# Nanobody mutations at a helix and strand of ribosomal protein uS10

This site on the small ribosomal subunit protein uS10, from jawed vertebrates, posed a mixed chemical problem. A strand offered backbone hydrogen bonds, a neighbouring helix carried charges of both signs, and aliphatic side chains lay among polar ones. A binder had to cover this surface while compensating for the water it displaced. All structures and binding effects described here were computed, and none was measured.

Target sequence: MAFKDSGKTPVEPEVAIHRIRITLTSRNVKSLEKVCADLIRGAKEKNLKVKGPVRMPTKTLRITTRKTPCGEGSKTWDRFQMRIHKRLIDLHSPSEIVKQITSISIEPGVEVEVTIADA

Starting nanobody: QVQLVESGGGSVQPGESLRLSCQASGRNFRMGIMAWYRQAPGKQRELVARINSDGSPEYGDSAWGRFTISRDNTRNTVYLQMTSLNVEDTAVYYCNGNVTRGYNDLHYRVYWGRGTQVTVSS

Numbering is sequential along each chain, and mutations always refer to the binder. In the starting model, CDR3 ran alongside the target strand, with binder Leu106, Tyr108 and Val110 making backbone hydrogen bonds to target Ile116, Val114 and Val112. Framework residues Arg45 and Trp112 of the binder met the target loop around Pro108.

1. I33R replaced a CDR1 isoleucine that rested against target Lys99. The variant ranked worse than the starting design, which remained the baseline. No reliable pose emerged, so repulsion between the arginine and that lysine was only a plausible explanation.

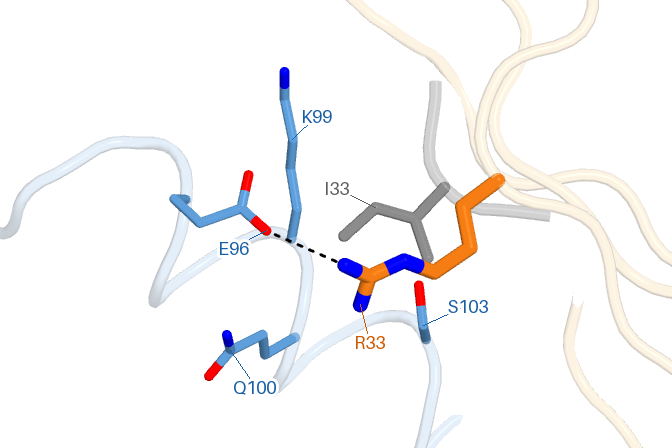
I33R near target Glu96, Lys99, Gln100 and Ser103, with the old side chain gray, the new one orange and target residues blue. The close-ups each come from a single predicted structure, whose polar contacts are dashed; only those that persist from model to model count as bonds in the text.

2. L106V and Y108F changed CDR3 together. The leucine had touched target His18 and Ile116, while the tyrosine lay against target Lys99 and Val114 and hydrogen-bonded to Thr102 and the helix backbone. Predicted binding improved, and both mutations entered the baseline. The valine touched Ile116 without the backbone bond. The phenylalanine gave up the hydroxyl's bonds, kept its strand pairing and added contact with target Val98, while binder Asn98 and Asp105 gained polar contacts with Lys99. A nonpolar ring may have suited the space between helix and strand, but neither mutation was tested alone.

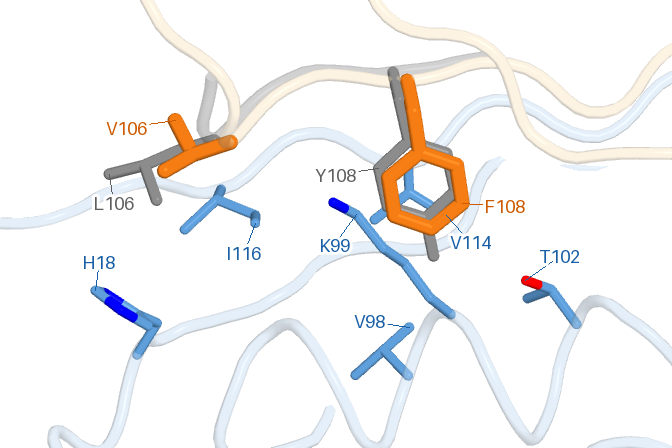
L106V and Y108F with target His18, Val98, Lys99, Thr102, Val114 and Ile116.

3. S53E put an acid in place of a CDR2 serine that had no steady contact with the target. The predicted effect was positive, and the mutation was kept. The glutamate lay against target Lys99 and formed a salt bridge with it, the likely source of the gain.

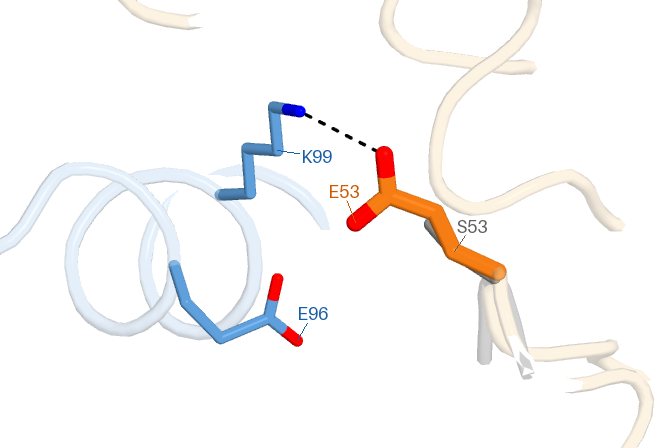
S53E beside target Glu96 and Lys99.

4. H107T replaced a CDR3 histidine that touched target Thr115 and Ile116 and hydrogen-bonded to the latter's backbone. This variant ranked better and became the baseline. The threonine retained only the Thr115 contact, so the contacts did not explain the gain. Its β-branched side chain may have favored the extended backbone needed for strand pairing.

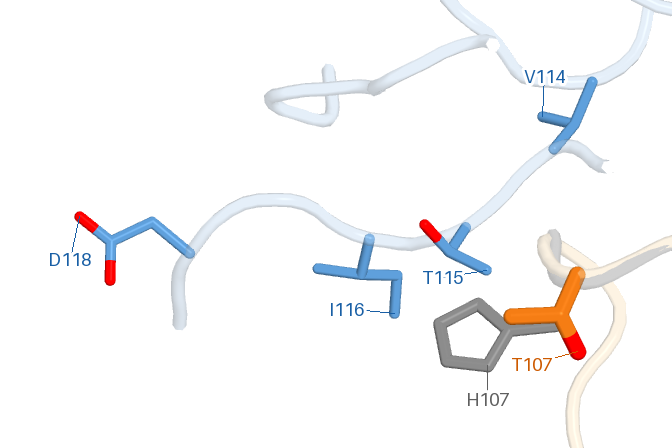
H107T alongside target Val114, Thr115, Ile116 and Asp118.

5. G102I and V106N altered a CDR3 glycine with no steady target contact and a valine that by now nestled among target His18, Ile20, Ser95 and Ile116. Predicted binding was greatly reduced, and the baseline stood. The isoleucine found no partner, and the asparagine exchanged the valine's packing for a backbone bond to Ile116. Lost nonpolar contact or lost glycine flexibility could have been responsible.

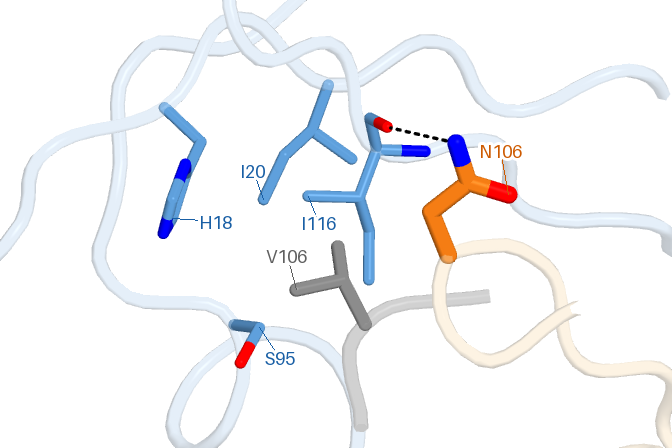
V106N with target His18, Ile20, Ser95 and Ile116.

6. V106N alone removed the same valine from its patch around target Ile20 and Ile116. The variant ranked far worse and was dropped. Again the asparagine made only the backbone bond, and binder Phe108 lost touch with target Thr102. This mutation was therefore enough for a large penalty on this baseline, probably through lost packing.

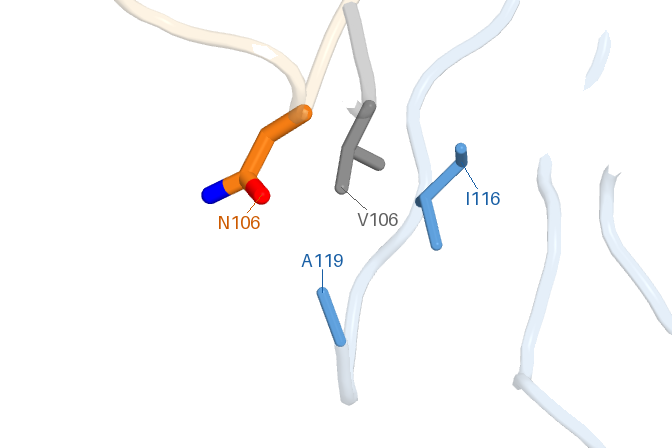
V106N near target Ile116 and Ala119, with the old binder superimposed on the new pose.

7. E53D shortened the CDR2 acid that paired with target Lys99. The predicted effect was negative, so glutamate stayed. Aspartate still formed the salt bridge, leaving no lost contact to blame, although the longer side chain may have reached the lysine with better geometry.

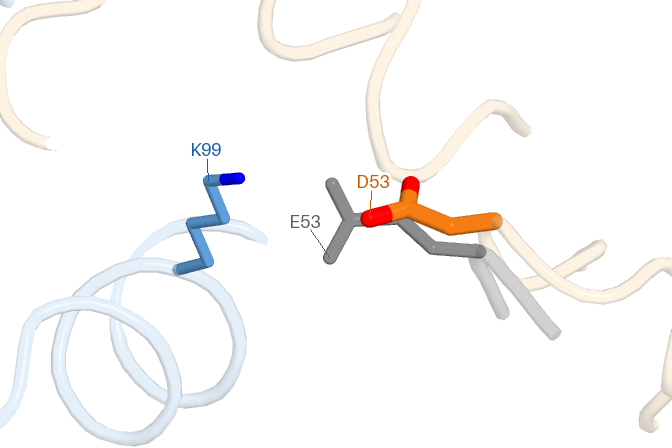
E53D beside target Lys99.

8. F108Y and V110T introduced hydroxyls along CDR3. The phenylalanine had contacted target Val98, Lys99, Thr102 and Val114, and the valine had leaned on target Val112. Predicted binding was sharply reduced, and neither was kept. Both new residues added hydrogen bonds and held their strand pairing, but packing against Val112 disappeared, as did that of binder Val106 against target Ile20. The new bonds may not have repaid the cost of stripping water from the hydroxyls, though each mutation's share was unknown.

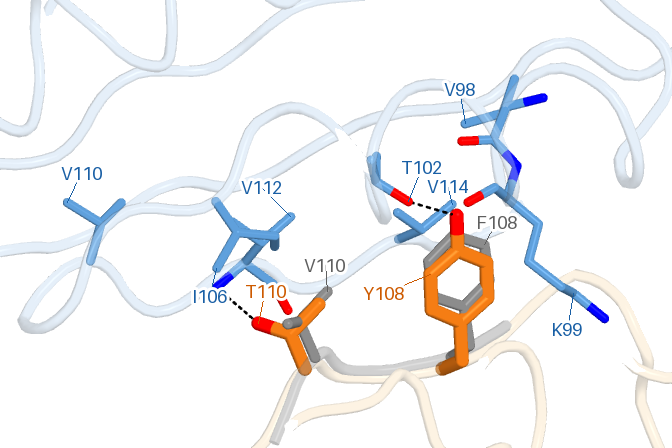
F108Y and V110T among target Val98, Lys99, Thr102, Ile106, Val112 and Val114.

9. N98D placed a charge on a CDR3 residue that touched target Lys99 and hydrogen-bonded to its backbone. The variant ranked far worse and was discarded. It gave no dependable pose to inspect. Aspartate lacks the amide's hydrogen-bond donor, so it may have faced a backbone carbonyl unfavorably despite the lysine nearby.

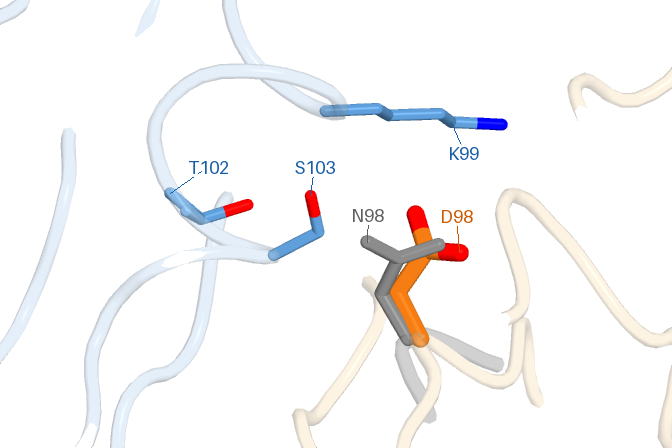
N98D near target Lys99, Thr102 and Ser103.

10. V110I enlarged the CDR3 valine that paired with and rested on target Val112. Predicted binding was essentially unchanged, and the baseline kept valine. The isoleucine preserved those contacts and also reached target Thr102, suggesting room for an extra carbon but little reward for it.

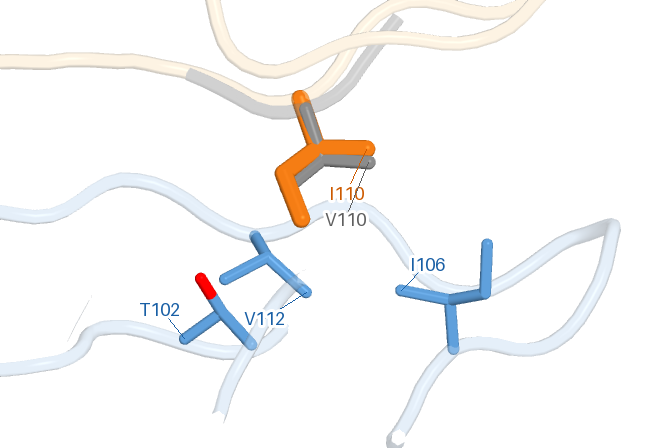
V110I with target Thr102, Ile106 and Val112.

11. D105P and V110I changed a CDR3 aspartate that only grazed target Ser95 and Lys99, along with the valine on target Val112. The predicted effect was strongly negative, and the baseline held. The proline just brushed Lys99, and binder Asn98 lost its hold on that residue. Since V110I alone had been neutral, proline was the likelier cause, perhaps by distorting the loop.

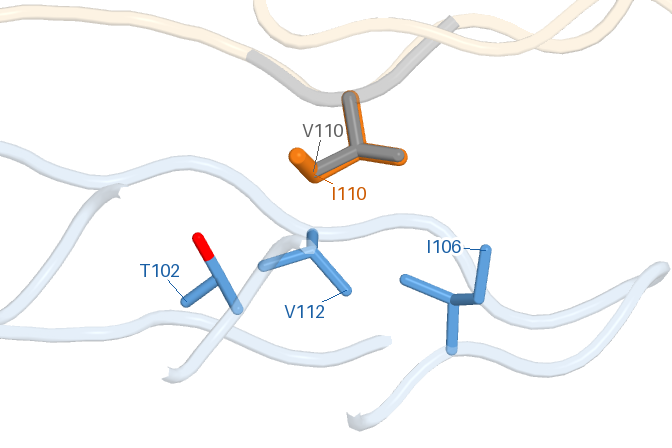
V110I, from the pair with D105P, near target Thr102, Ile106 and Val112.

12. E53P and N96G replaced the glutamate bridged to target Lys99 and a CDR3 asparagine in faint contact with target Ile106. The pair ranked far worse and was not retained. Neither new residue engaged the target steadily, although binder Arg45 gained a salt bridge to target Glu107. Losing the lysine pairing probably hurt, and either mutation could also have disturbed the backbone.

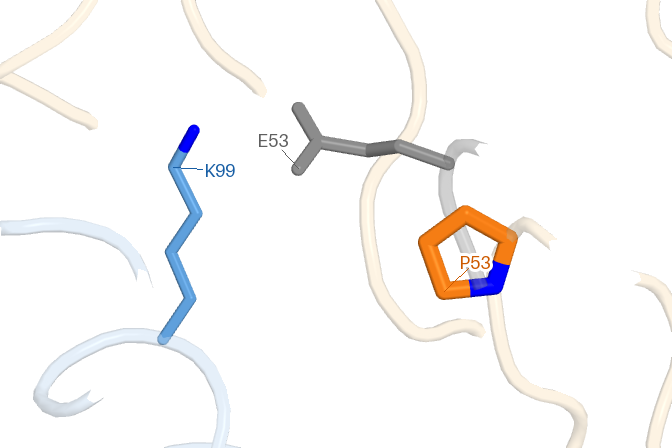
E53P beside target Lys99.

13. N28V, M31L, N98Q and V110I came together. The two CDR1 residues had no steady target contacts, while binder Asn98 held target Lys99 and binder Val110 met target Val112. Predicted binding improved, and all four were carried forward. The glutamine kept the Lys99 contacts and added a hydrogen bond to target Thr102, which the isoleucine also touched. The CDR1 pair remained out of contact. Better engagement of the helix was a reasonable explanation, but this variant isolated no single mutation.

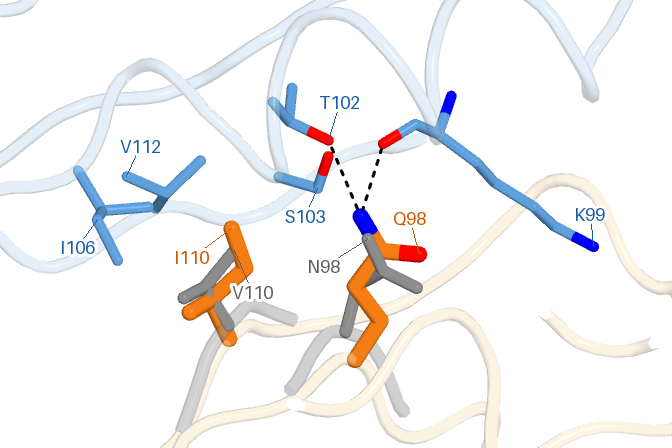
N98Q and V110I with target Lys99, Thr102, Ser103, Ile106 and Val112.

14. N96P and F108M replaced the asparagine that skimmed target Ile106 and the ring lying against target Lys99 and Val114. Predicted binding was much reduced, leaving the baseline in place. The proline settled against Ile106, and the methionine touched target Thr102 and Val114 but not Lys99. Binder Glu53 and Thr107 also lost packing contacts. The missing ring, a backbone constrained by proline, or both could have accounted for the drop.

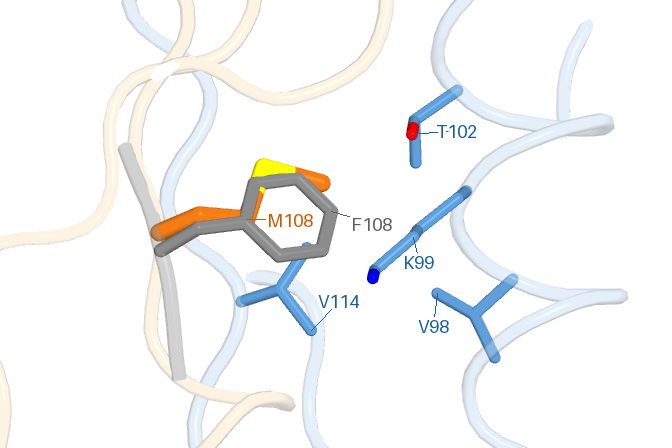
F108M among target Val98, Lys99, Thr102 and Val114.

15. Q98N reverted the glutamine that hydrogen-bonded to target Thr102 and the Lys99 backbone. The variant ranked worse, so glutamine remained. The asparagine still touched Lys99 but made neither bond. This single change supported a contribution from binder Gln98 itself, probably through its longer reach.

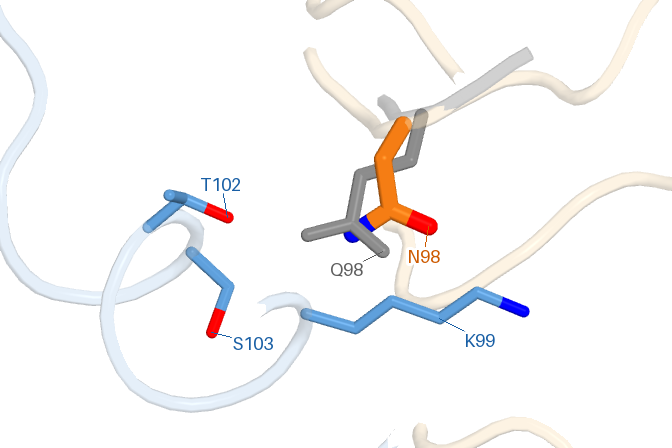
Q98N near target Lys99, Thr102 and Ser103.

16. Y103D and V106N changed a CDR3 tyrosine with no steady target contact and the valine seated among target His18, Ile20, Ser95 and Ile116. The predicted effect was positive, and both were adopted. The aspartate made no steady contact, and the asparagine again offered only a backbone bond to Ile116. Elsewhere, binder Asn52 gained a hydrogen bond to target Gln100, and binder Thr107 gained one to target Thr115. The contacts at the mutated positions did not explain why the earlier V106N penalty was absent. Y103D, the four mutations adopted in the meantime, or both may have allowed the binder to sit differently.

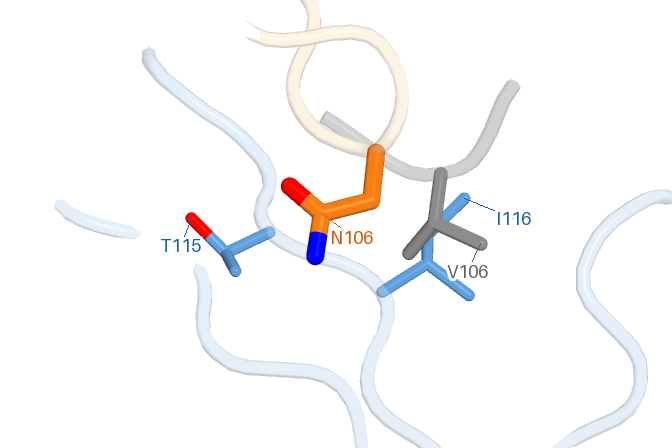
V106N near target Thr115 and Ile116, with the old binder overlaid on the new pose.

This last variant was the best overall and ranked far better than the start, with a confidently predicted interface. It carried N28V, M31L, S53E, N98Q, Y103D, L106N, H107T, Y108F and V110I.

Final nanobody: QVQLVESGGGSVQPGESLRLSCQASGRVFRLGIMAWYRQAPGKQRELVARINEDGSPEYGDSAWGRFTISRDNTRNTVYLQMTSLNVEDTAVYYCNGQVTRGDNDNTFRIYWGRGTQVTVSS

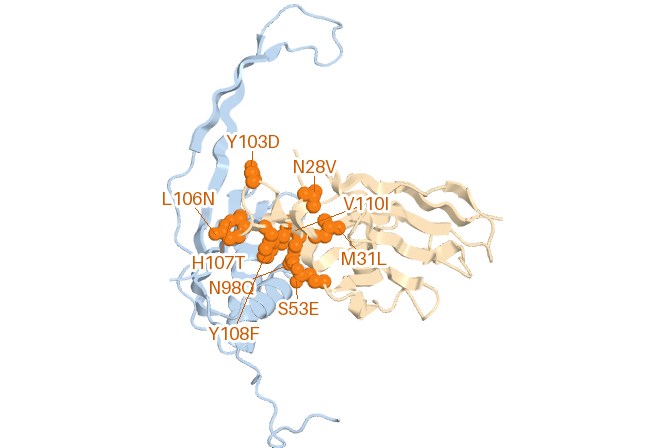
The whole final complex, with the target pale blue, the binder pale orange and side chains that differ from the start as orange spheres.

The predictions favored a binder that paired with the target strand while surrounding Lys99 on the target helix. Binder positions 106, 108 and 110 supplied the backbone bonds. Along that stretch, the preferred side chains were threonine at 107, phenylalanine at 108 and an aliphatic residue at 110, where valine and isoleucine performed alike. Against the helix, length mattered as well as chemistry: glutamate outranked aspartate at binder position 53, and glutamine outranked asparagine at 98. Binder Arg109 paired with target Glu113, and binder Tyr37 and Trp112 covered target Ile106, though these three were never varied.

The predictions disfavored arginine in place of binder Ile33 and an acid at binder position 98. Variants with proline at 53, 96 or 105, methionine at 108, or hydroxyls at both 108 and 110 also fared poorly, although each carried two mutations. Binder position 106 depended on context: valine was strongly preferred in the single comparison, and asparagine was favored only alongside Asp103 on the later baseline.